Biochemist: The target is an HTH LytTR-type domain-containing protein from a bioreactor metagenome, and the binder is a nanobody, numbered here sequentially along its chain.
Target sequence: MAKIITTDNENFFMDSSLEDLYLQLEPTEFFRANRQYIVAHKAIKDISIWFGSKLSINLLVPVPEKMIVSKARVAEFKTWYMKM
Starting nanobody, the first parent sequence: EVQLLESGGGLVQAGDSLRLSCAASGRTFGLLLMGWFRQAPGKEREFVAAIDGLEGYPYYADSVKGRFTISRDNAKNTVYLQMNSLKPEDTAIYYCAAALSFSPRLYYREDRYNYWGQGTQVTVSS

Predicted structure:
Amino acid sequence: MAKIITTDNENFFMDSSLEDLYLQLEPTEFFRANRQYIVAHKAIKDISIWFGSKLSINLLVPVPEKMIVSKARVAEFKTWYMKM
Amino acid sequence: EVQLLESGGGLVQAGDSLRLSCAASGRTFGLLLMGWFRQAPGKEREFVAAIDGLEGYPYYADSVKGRFTISRDNAKNTVYLQMNSLKPEDTAIYYCAAALSFSPRLYYREDRYNYWGQGTQVTVSS
Repeated sequence: MAKIITTDNENFFMDSSLEDLYLQLEPTEFFRANRQYIVAHKAIKDISIWFGSKLSINLLVPVPEKMIVSKARVAEFKTWYMKM
Repeated sequence: EVQLLESGGGLVQAGDSLRLSCAASGRTFGLLLMGWFRQAPGKEREFVAAIDGLEGYPYYADSVKGRFTISRDNAKNTVYLQMNSLKPEDTAIYYCAAALSFSPRLYYREDRYNYWGQGTQVTVSS
């Protein structure tokens, strides 16, 4: 079961895995940040440097955990984020 | 704590060139955006140019595109603004600014910058 948090901070639930959902999403608009999160480009406020050569994704709405892009995935995220 | 020190301002004639420098010192780790704003007398401060700390991509206001070039020397933590073909309309106090965060959509907004220099005057006479 997946939880969707909107920019209005509303919650919706879907009976699908994140893997299945991600396969159906437009890749220019969405990125699989980690196992727990798919993030919309529009939901990202900005990014910051995180320790260990990682990036922190700062969102327009609050989320339970800090959204971190691992060192191994930083290059992929940068390409996706900056090409819009 | 980050300190920004601008230099290179002055009085020039229309058509001349001028190069501004902004040296960053202190805890500069994590700076993801550095750039320039300007404020003419009686006007609001406006974005001029910025360069990101991710890939070094430059961003320009439409009014300066093609005339100004922003660049960065990472070894010196210094950003340069080469201003060519200066016009009287470019007369302003130029402020260096730096940010700990980055957005490709919001780089032009003042409220996204954490640190500001004192400003350097550029005056372009006709």
Both the structures and the binding changes discussed here are computed by a prediction model; none of them is a laboratory measurement. The first variant has two mutations: alanine in place of Leu32, in CDR1, and aspartate in place of Leu100, in CDR3. How does it fare?

Structural biologist: It is predicted to bind about as well as the parent sequence, which therefore stays. In the parent, Leu32 packs against target residues Ile47, Ser48 and Ile49, while Leu100 makes only light contact with Ile47 and Ser48. Ala32 keeps a slight touch on Ile47 and Ile49, and Asp100 just grazes Ser48. The nanobody also shifts on the target: Phe29 moves from Ile49 to Phe51, and Asp52 gains a salt bridge with Lys78. Those new contacts may offset the smaller side chain at 32, though the pair can't be separated.

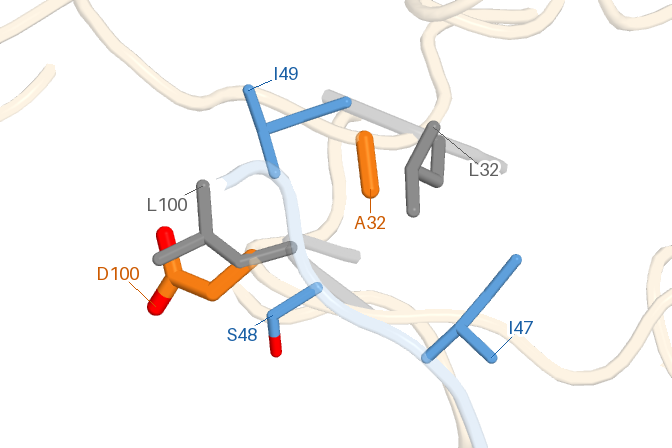
Alanine in place of Leu32 and aspartate in place of Leu100, near target residues Ile47, Ser48 and Ile49; old side chains are gray, new ones orange and the target blue. In every panel, a dashed line is a polar contact in that particular model; the text counts only contacts that most of the models share.

Biochemist: Next, from the same parent: valine in place of Tyr57, in CDR2, with lysine in place of Leu106, in CDR3.

Structural biologist: No real change in affinity is expected, and the parent sequence is kept. Tyr57 only brushes the target's Met82, whereas Val57 packs against it, a reasonable match of two hydrophobic side chains. Leu106 has a faint contact with Lys45, and Lys106 has no steady one. Elsewhere, the nanobody's Arg105 loses its hydrogen bond to the backbone of Ile44, and Arg112 loses its salt bridge with Asp46. Gains and losses seem to balance, but the contacts don't show how much each mutation contributes.

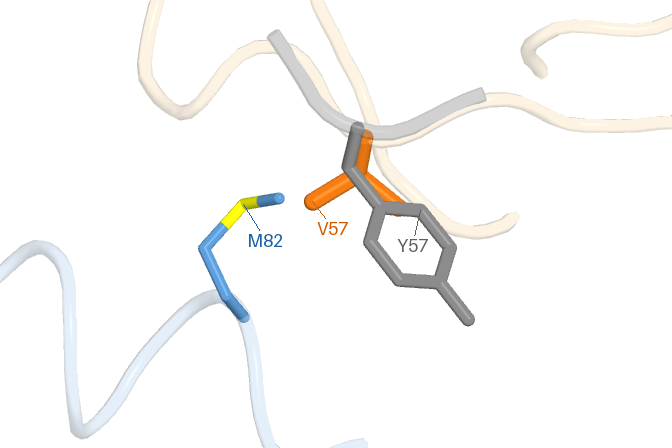
Valine in place of Tyr57, beside target residue Met82.

Biochemist: What about a single mutation in CDR2, arginine in place of Leu54?

Structural biologist: This one is predicted to weaken binding greatly, so the parent sequence stands. Leu54 packs on Ile47, Lys78 and Met82 of the target. With Arg54 the model finds no reliable placement, so there are no new contacts to compare. A likely reason is charge: arginine brings a positive group to a spot that already holds the target's Lys78.

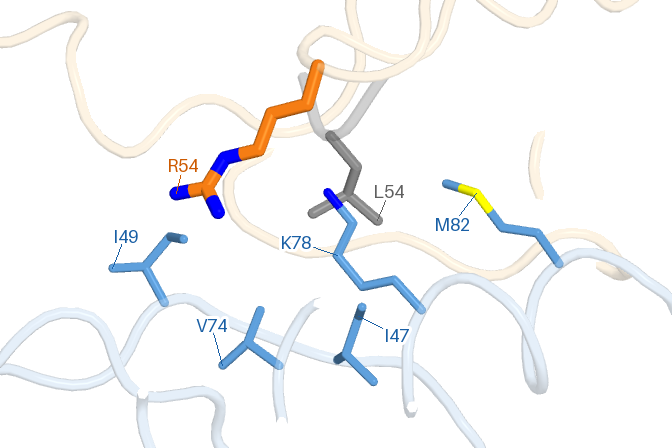
Arginine in place of Leu54, with target residues Ile47, Ile49, Val74, Lys78 and Met82.

Biochemist: Then a pair: arginine in place of Gly30, in CDR1, and asparagine in place of Ser101, in CDR3.

Structural biologist: Affinity is expected to fall sharply, and the parent is unchanged. Gly30 sits lightly against the target's Ile49. Ser101 does more, hydrogen-bonding to Asp46 and packing on it. Neither replacement has a trustworthy position in the model. Arginine is long and charged, which may suit the neighborhood of Ile49 poorly, but asparagine could equally be at fault; nothing here isolates either one.

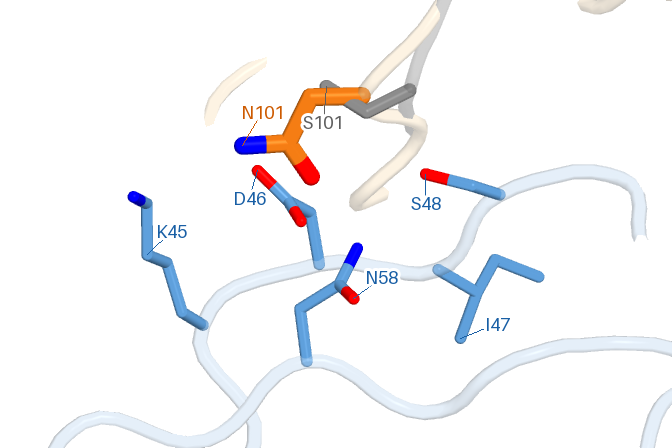
Asparagine in place of Ser101, with the variant laid onto the parent's pose, near target residues Lys45, Asp46, Ile47, Ser48 and Asn58.

Biochemist: Back to position 54 in CDR2, this time with glutamine in place of Leu54.

Structural biologist: Binding is predicted to stay about level, so the parent sequence carries on. Gln54 gives up the packing on Ile47 and Met82 and keeps only a light touch on Lys78. Its neighbors in the nanobody take up some of the work: Asp52 forms a salt bridge with Lys78 and packs on Met82, and the side chain of Tyr59 hydrogen-bonds to the backbone of Met82. Glutamine is polar but uncharged, so it would not repel Lys78 as arginine might.

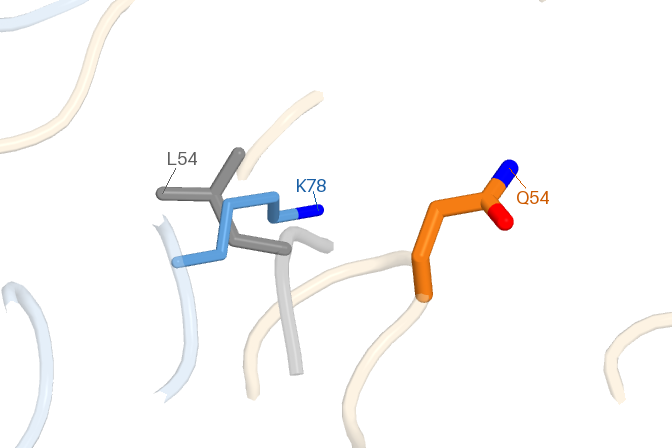
Glutamine in place of Leu54, with the old binder laid onto the new pose, beside target residue Lys78.

Biochemist: Now arginine in place of Asp52, in CDR2, together with tyrosine in place of Ser101, in CDR3.

Structural biologist: The pair is predicted to weaken binding strongly, and the parent sequence remains. Asp52 has just a slight contact with Met82, while Ser101 has its hydrogen bond to Asp46. The model can't place either new side chain with confidence. Arginine reverses the charge at 52, close to the target's Lys78, and that may hurt. Tyrosine is also far larger than serine, so the blame can't be assigned.

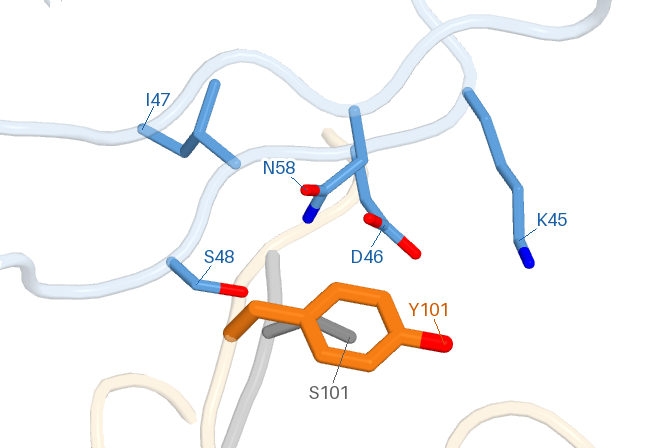
Tyrosine in place of Ser101, with the variant laid onto the parent's pose, near target residues Lys45, Asp46, Ile47, Ser48 and Asn58.

Biochemist: Another single mutation in CDR2: glycine in place of Glu55.

Structural biologist: It is expected to reduce affinity, though less drastically than arginine at 54. The parent sequence stays. Glu55 makes light contact with Lys78 and Met82 of the target, and Gly55 has no dependable position. Glycine has no side chain to reach either residue, which is probably part of the cost.

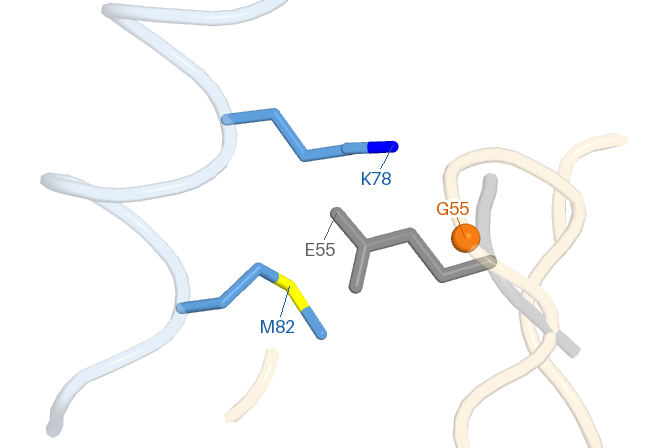
Glycine in place of Glu55, near target residues Lys78 and Met82.

Biochemist: The same position again, paired with its neighbor: asparagine in place of Asp52 and tyrosine in place of Glu55.

Structural biologist: A large loss of affinity is expected, and the parent is retained. Asp52 lightly touches Met82, and Glu55 lightly touches Lys78 and Met82. No confident arrangement emerges for the replacements. Together they remove two negative charges near the positive Lys78, a plausible handicap, but the variant doesn't tell us which mutation matters more.

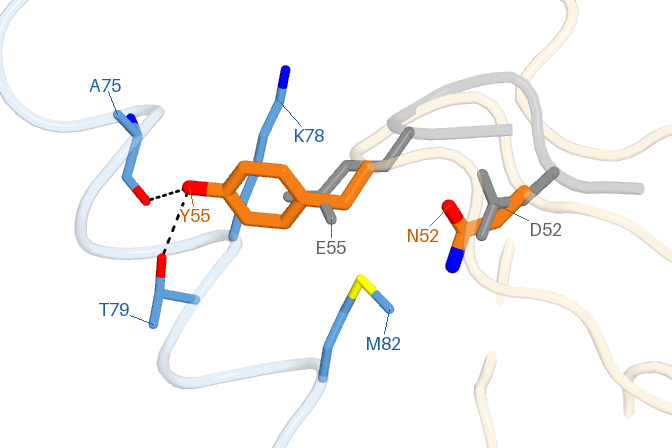
Tyrosine in place of Glu55 and asparagine in place of Asp52, near target residues Ala75, Lys78, Thr79 and Met82.

Biochemist: In CDR3, consider tryptophan in place of Ser103.

Structural biologist: Binding is predicted to weaken severely, leaving the parent sequence as it was. Ser103 packs on the target's Asp46, and the model has no convincing pose once tryptophan replaces it. Size is the simplest explanation: tryptophan is much bulkier than serine and probably doesn't fit where the small residue sat.

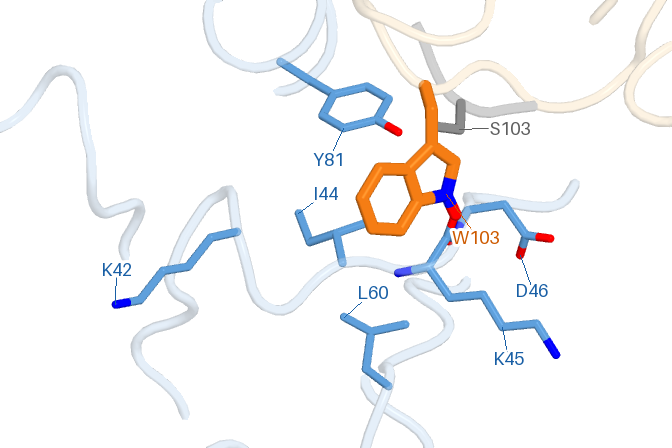
Tryptophan in place of Ser103, near target residues Lys42, Ile44, Lys45, Asp46, Leu60 and Tyr81.

Biochemist: And the next residue along CDR3, with valine in place of Pro104?

Structural biologist: This mutation is predicted to strengthen binding greatly, and the variant becomes the new parent sequence. Pro104 packs on Tyr81 and Met84 of the target. Val104 still packs on Tyr81 and adds a hydrogen bond to it from its own backbone, while the Met84 contact goes. Proline's backbone is more restricted and has no N–H, so valine may simply allow bonding that proline doesn't. Nearby, the side chain of Ser103 gains a hydrogen bond to the backbone of Lys45, and Arg105 packs on His41.

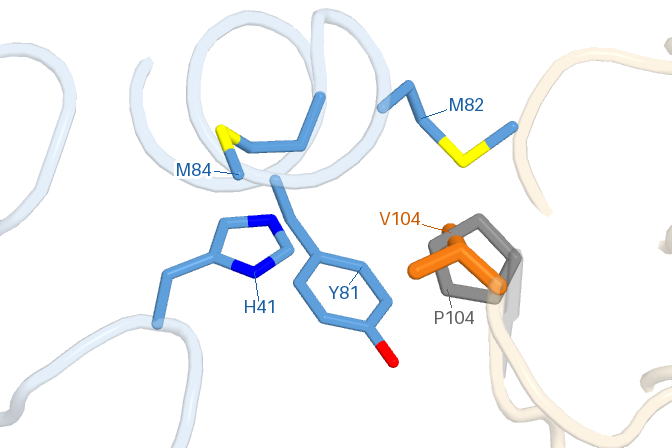
Valine in place of Pro104, near target residues His41, Tyr81, Met82 and Met84.

Biochemist: With Val104 in place, take two CDR2 mutations: serine in place of Gly53 and methionine in place of Glu55.

Structural biologist: Together they are expected to enhance affinity, a clear gain though a smaller one than valine at 104 gave. This variant becomes the parent sequence. In the previous parent, Glu55 forms a salt bridge with Lys78. Met55 trades it for packing on Lys78 and Met82, and Asp52 now packs on Met82 too. A long hydrophobic side chain plausibly suits Met82 better than a charged one. Position 53 has no steady target contact before or after, so any contribution from Ser53 is unresolved.

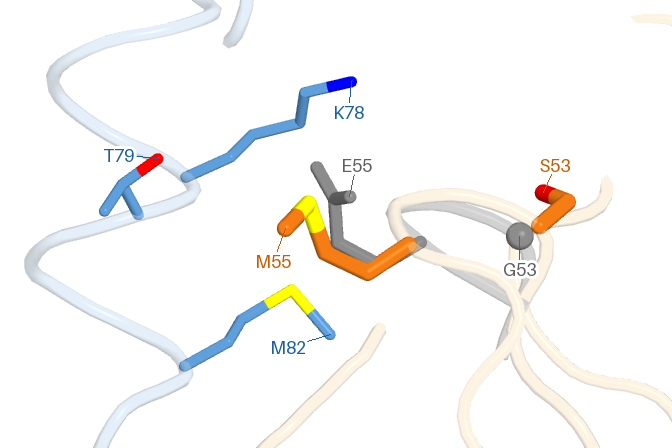
Methionine in place of Glu55 and serine in place of Gly53, near target residues Lys78, Thr79 and Met82.

Biochemist: From that parent, histidine in place of Leu54, in CDR2, and proline in place of Phe102, in CDR3.

Structural biologist: The combination is predicted to weaken binding by a wide margin, and the parent sequence holds. Leu54 packs on Ile47, Lys78 and Met82, with a backbone hydrogen bond to Lys78. Phe102 packs on Tyr81 and Met82 and shares a backbone-to-backbone hydrogen bond with Ile47. Neither replacement can be placed reliably. Proline lacks phenylalanine's large aromatic ring, so it probably can't fill the same space, but histidine's share of the loss is unknown.

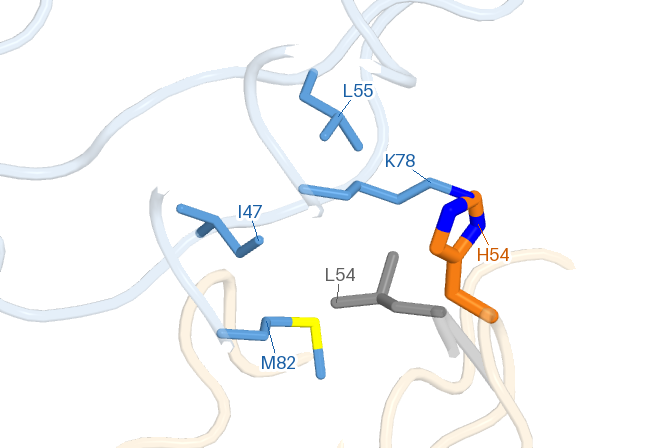
Histidine in place of Leu54, with the variant laid onto the parent's pose, near target residues Ile47, Leu55, Lys78 and Met82.

Biochemist: What if two earlier residues return at once: glutamate in place of Met55 and proline in place of Val104?

Structural biologist: Affinity is expected to drop heavily, so Met55 and Val104 both stay in the parent. Glu55 only lightly touches Lys78, Thr79 and Met82, where Met55 packs firmly on Lys78 and Met82. Pro104 keeps its packing on Tyr81 but loses the backbone hydrogen bond to it, along with the contact on Met82. Asp52 and Leu54 also stop packing on Met82. Ser53 is still present here, so it doesn't rescue binding by itself. The split between positions 55 and 104 remains open.

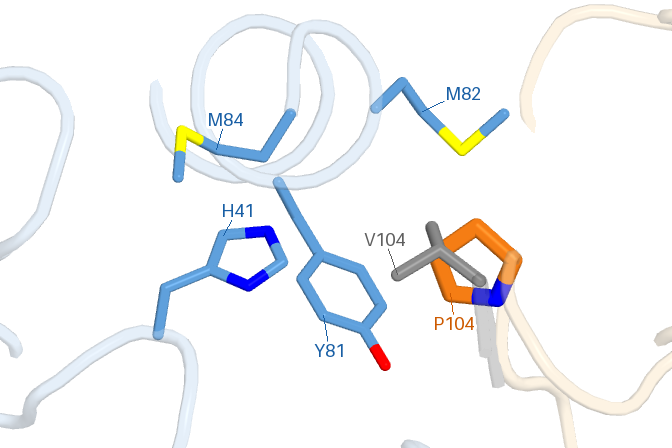
Proline in place of Val104, near target residues His41, Tyr81, Met82 and Met84.

Biochemist: Glutamate in place of Met55 again, now with phenylalanine in place of Ser103 in CDR3.

Structural biologist: The variant is predicted to bind much more weakly, and the parent sequence is kept. Met55 loses its packing role, and Ser103 stands to lose both its packing on Asp46 and its side-chain hydrogen bond to the backbone of Lys45. The model gives no credible pose to inspect. Phenylalanine is bulky and can't hydrogen-bond through its side chain, which fits the poor result for tryptophan at 103, but glutamate at 55 may contribute.

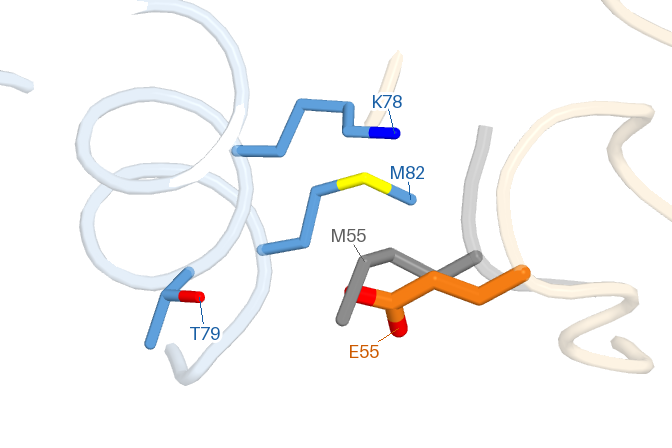
Glutamate in place of Met55, with the variant laid onto the parent's pose, near target residues Lys78, Thr79 and Met82.

Biochemist: Returning to CDR1, try tyrosine in place of Leu32.

Structural biologist: A severe loss of binding is predicted, and the parent sequence goes forward unchanged. On paper the new residue looks busy: Tyr32 packs on Ile47 and Ile49 and hydrogen-bonds to Lys78. But Leu32's contact with Ser48 disappears, Leu54 loses its packing on Ile47 and its backbone hydrogen bond to Lys78, and Asp52 swaps packing on Met82 for a salt bridge with Lys78. Tyrosine's extra bulk may be disturbing CDR2, though the contacts alone don't account for so large a drop.

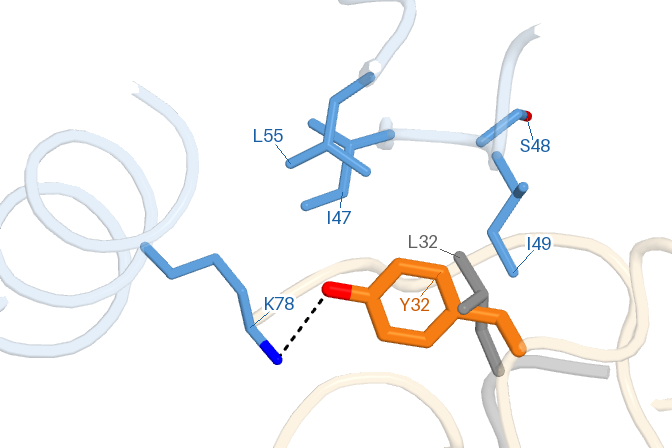
Tyrosine in place of Leu32, near target residues Ile47, Ser48, Ile49, Leu55 and Lys78.

Biochemist: Two more positions in CDR3: glutamate in place of Leu100 and glycine in place of Ser101.

Structural biologist: This pair is expected to reduce affinity, plainly but not drastically, so the parent stays. Glu100 has the same light contacts with Ile47 and Ser48 that Leu100 had. The clearer change is at 101: Ser101 hydrogen-bonds to Asp46 and packs on it, while Gly101 merely skims Asp46, Ile47 and Ser48. Glycine has no side chain to make that bond, a likely part of the loss. Arg105 and Arg112 pick up new contacts with Lys42 and the Lys45 backbone, evidently without making up for it.

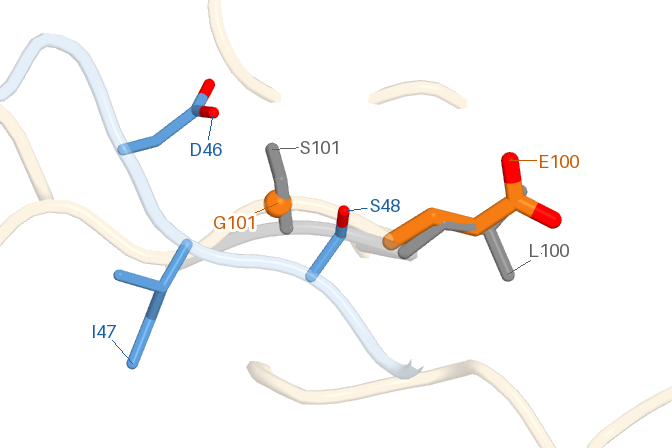
Glycine in place of Ser101 and glutamate in place of Leu100, near target residues Asp46, Ile47 and Ser48.

Biochemist: And threonine in place of Tyr57, in CDR2, with glutamate in place of Ser103, in CDR3?

Structural biologist: Binding is predicted to weaken greatly, and the parent sequence is not replaced. Tyr57 packs on Met82, and Ser103 packs on Asp46 and hydrogen-bonds to the backbone of Lys45. Neither new residue has a dependable pose. Glutamate would put a negative charge beside the target's negative Asp46, a probable source of repulsion, but threonine's effect can't be ruled out.

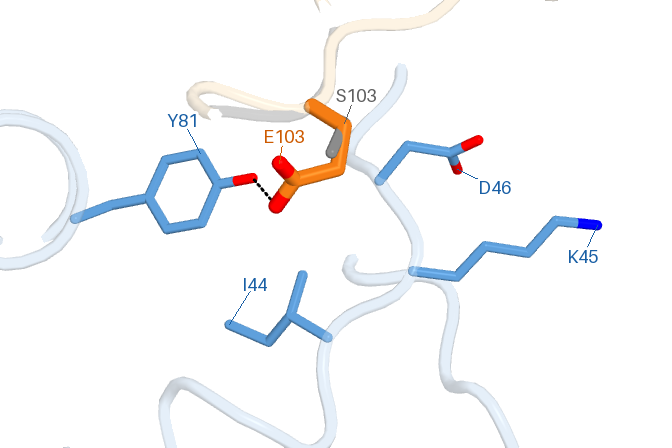
Glutamate in place of Ser103, near target residues Ile44, Lys45, Asp46 and Tyr81.

Biochemist: So which design ends up as the best?

Structural biologist: The variant with Ser53, Met55 and Val104. It is predicted to bind far more strongly than the starting nanobody, and its modelled interface is a confident one.
Best design: EVQLLESGGGLVQAGDSLRLSCAASGRTFGLLLMGWFRQAPGKEREFVAAIDSLMGYPYYADSVKGRFTISRDNAKNTVYLQMNSLKPEDTAIYYCAAALSFSVRLYYREDRYNYWGQGTQVTVSS

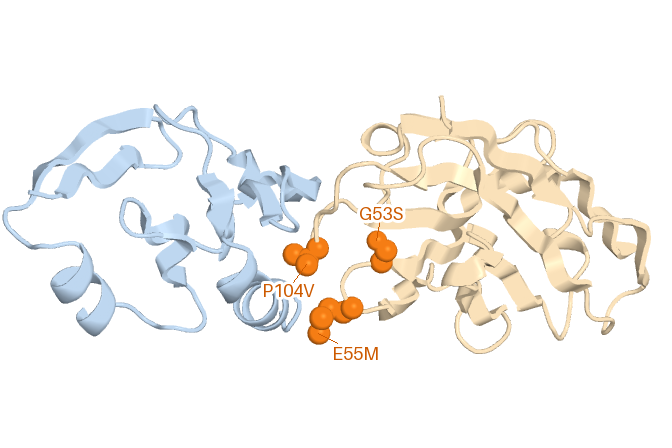
The whole complex of the final design, with the target in pale blue, the binder in pale orange, and the side chains that differ from the start shown as orange spheres.

Biochemist: What, then, does this target want from a binder?

Structural biologist: The predictions favor a hydrophobic CDR2 against Ile47, Lys78 and Met82. Leucine serves well at 54; uncharged glutamine is tolerated there, but arginine is strongly disfavored. Methionine looks best at 55, though it arrived with Ser53, and glycine at 55 is costly. At 57, tyrosine or valine seems acceptable.

In CDR3, small polar residues suit the stretch facing Lys45 and Asp46. Serine at 103 is the safest choice: tryptophan alone is heavily penalized, and phenylalanine and glutamate fared badly in pairs. Serine at 101 also appears worth keeping, since every variant that changes it loses affinity, always with a second mutation present. Between them, Phe102 offers an aromatic face to Tyr81 and Met82. Valine at 104 has the strongest support of any single change, with its backbone hydrogen bond to Tyr81. Arg105 reaches His41, but no variant tests it directly.

In CDR1, leucine at 32 fits against Ile47, Ser48 and Ile49. Alanine passes when paired with Asp100, while tyrosine does not fit the predicted interface. Overall, the predictions advise against adding positive charge near Lys78, or bulk or negative charge near Asp46.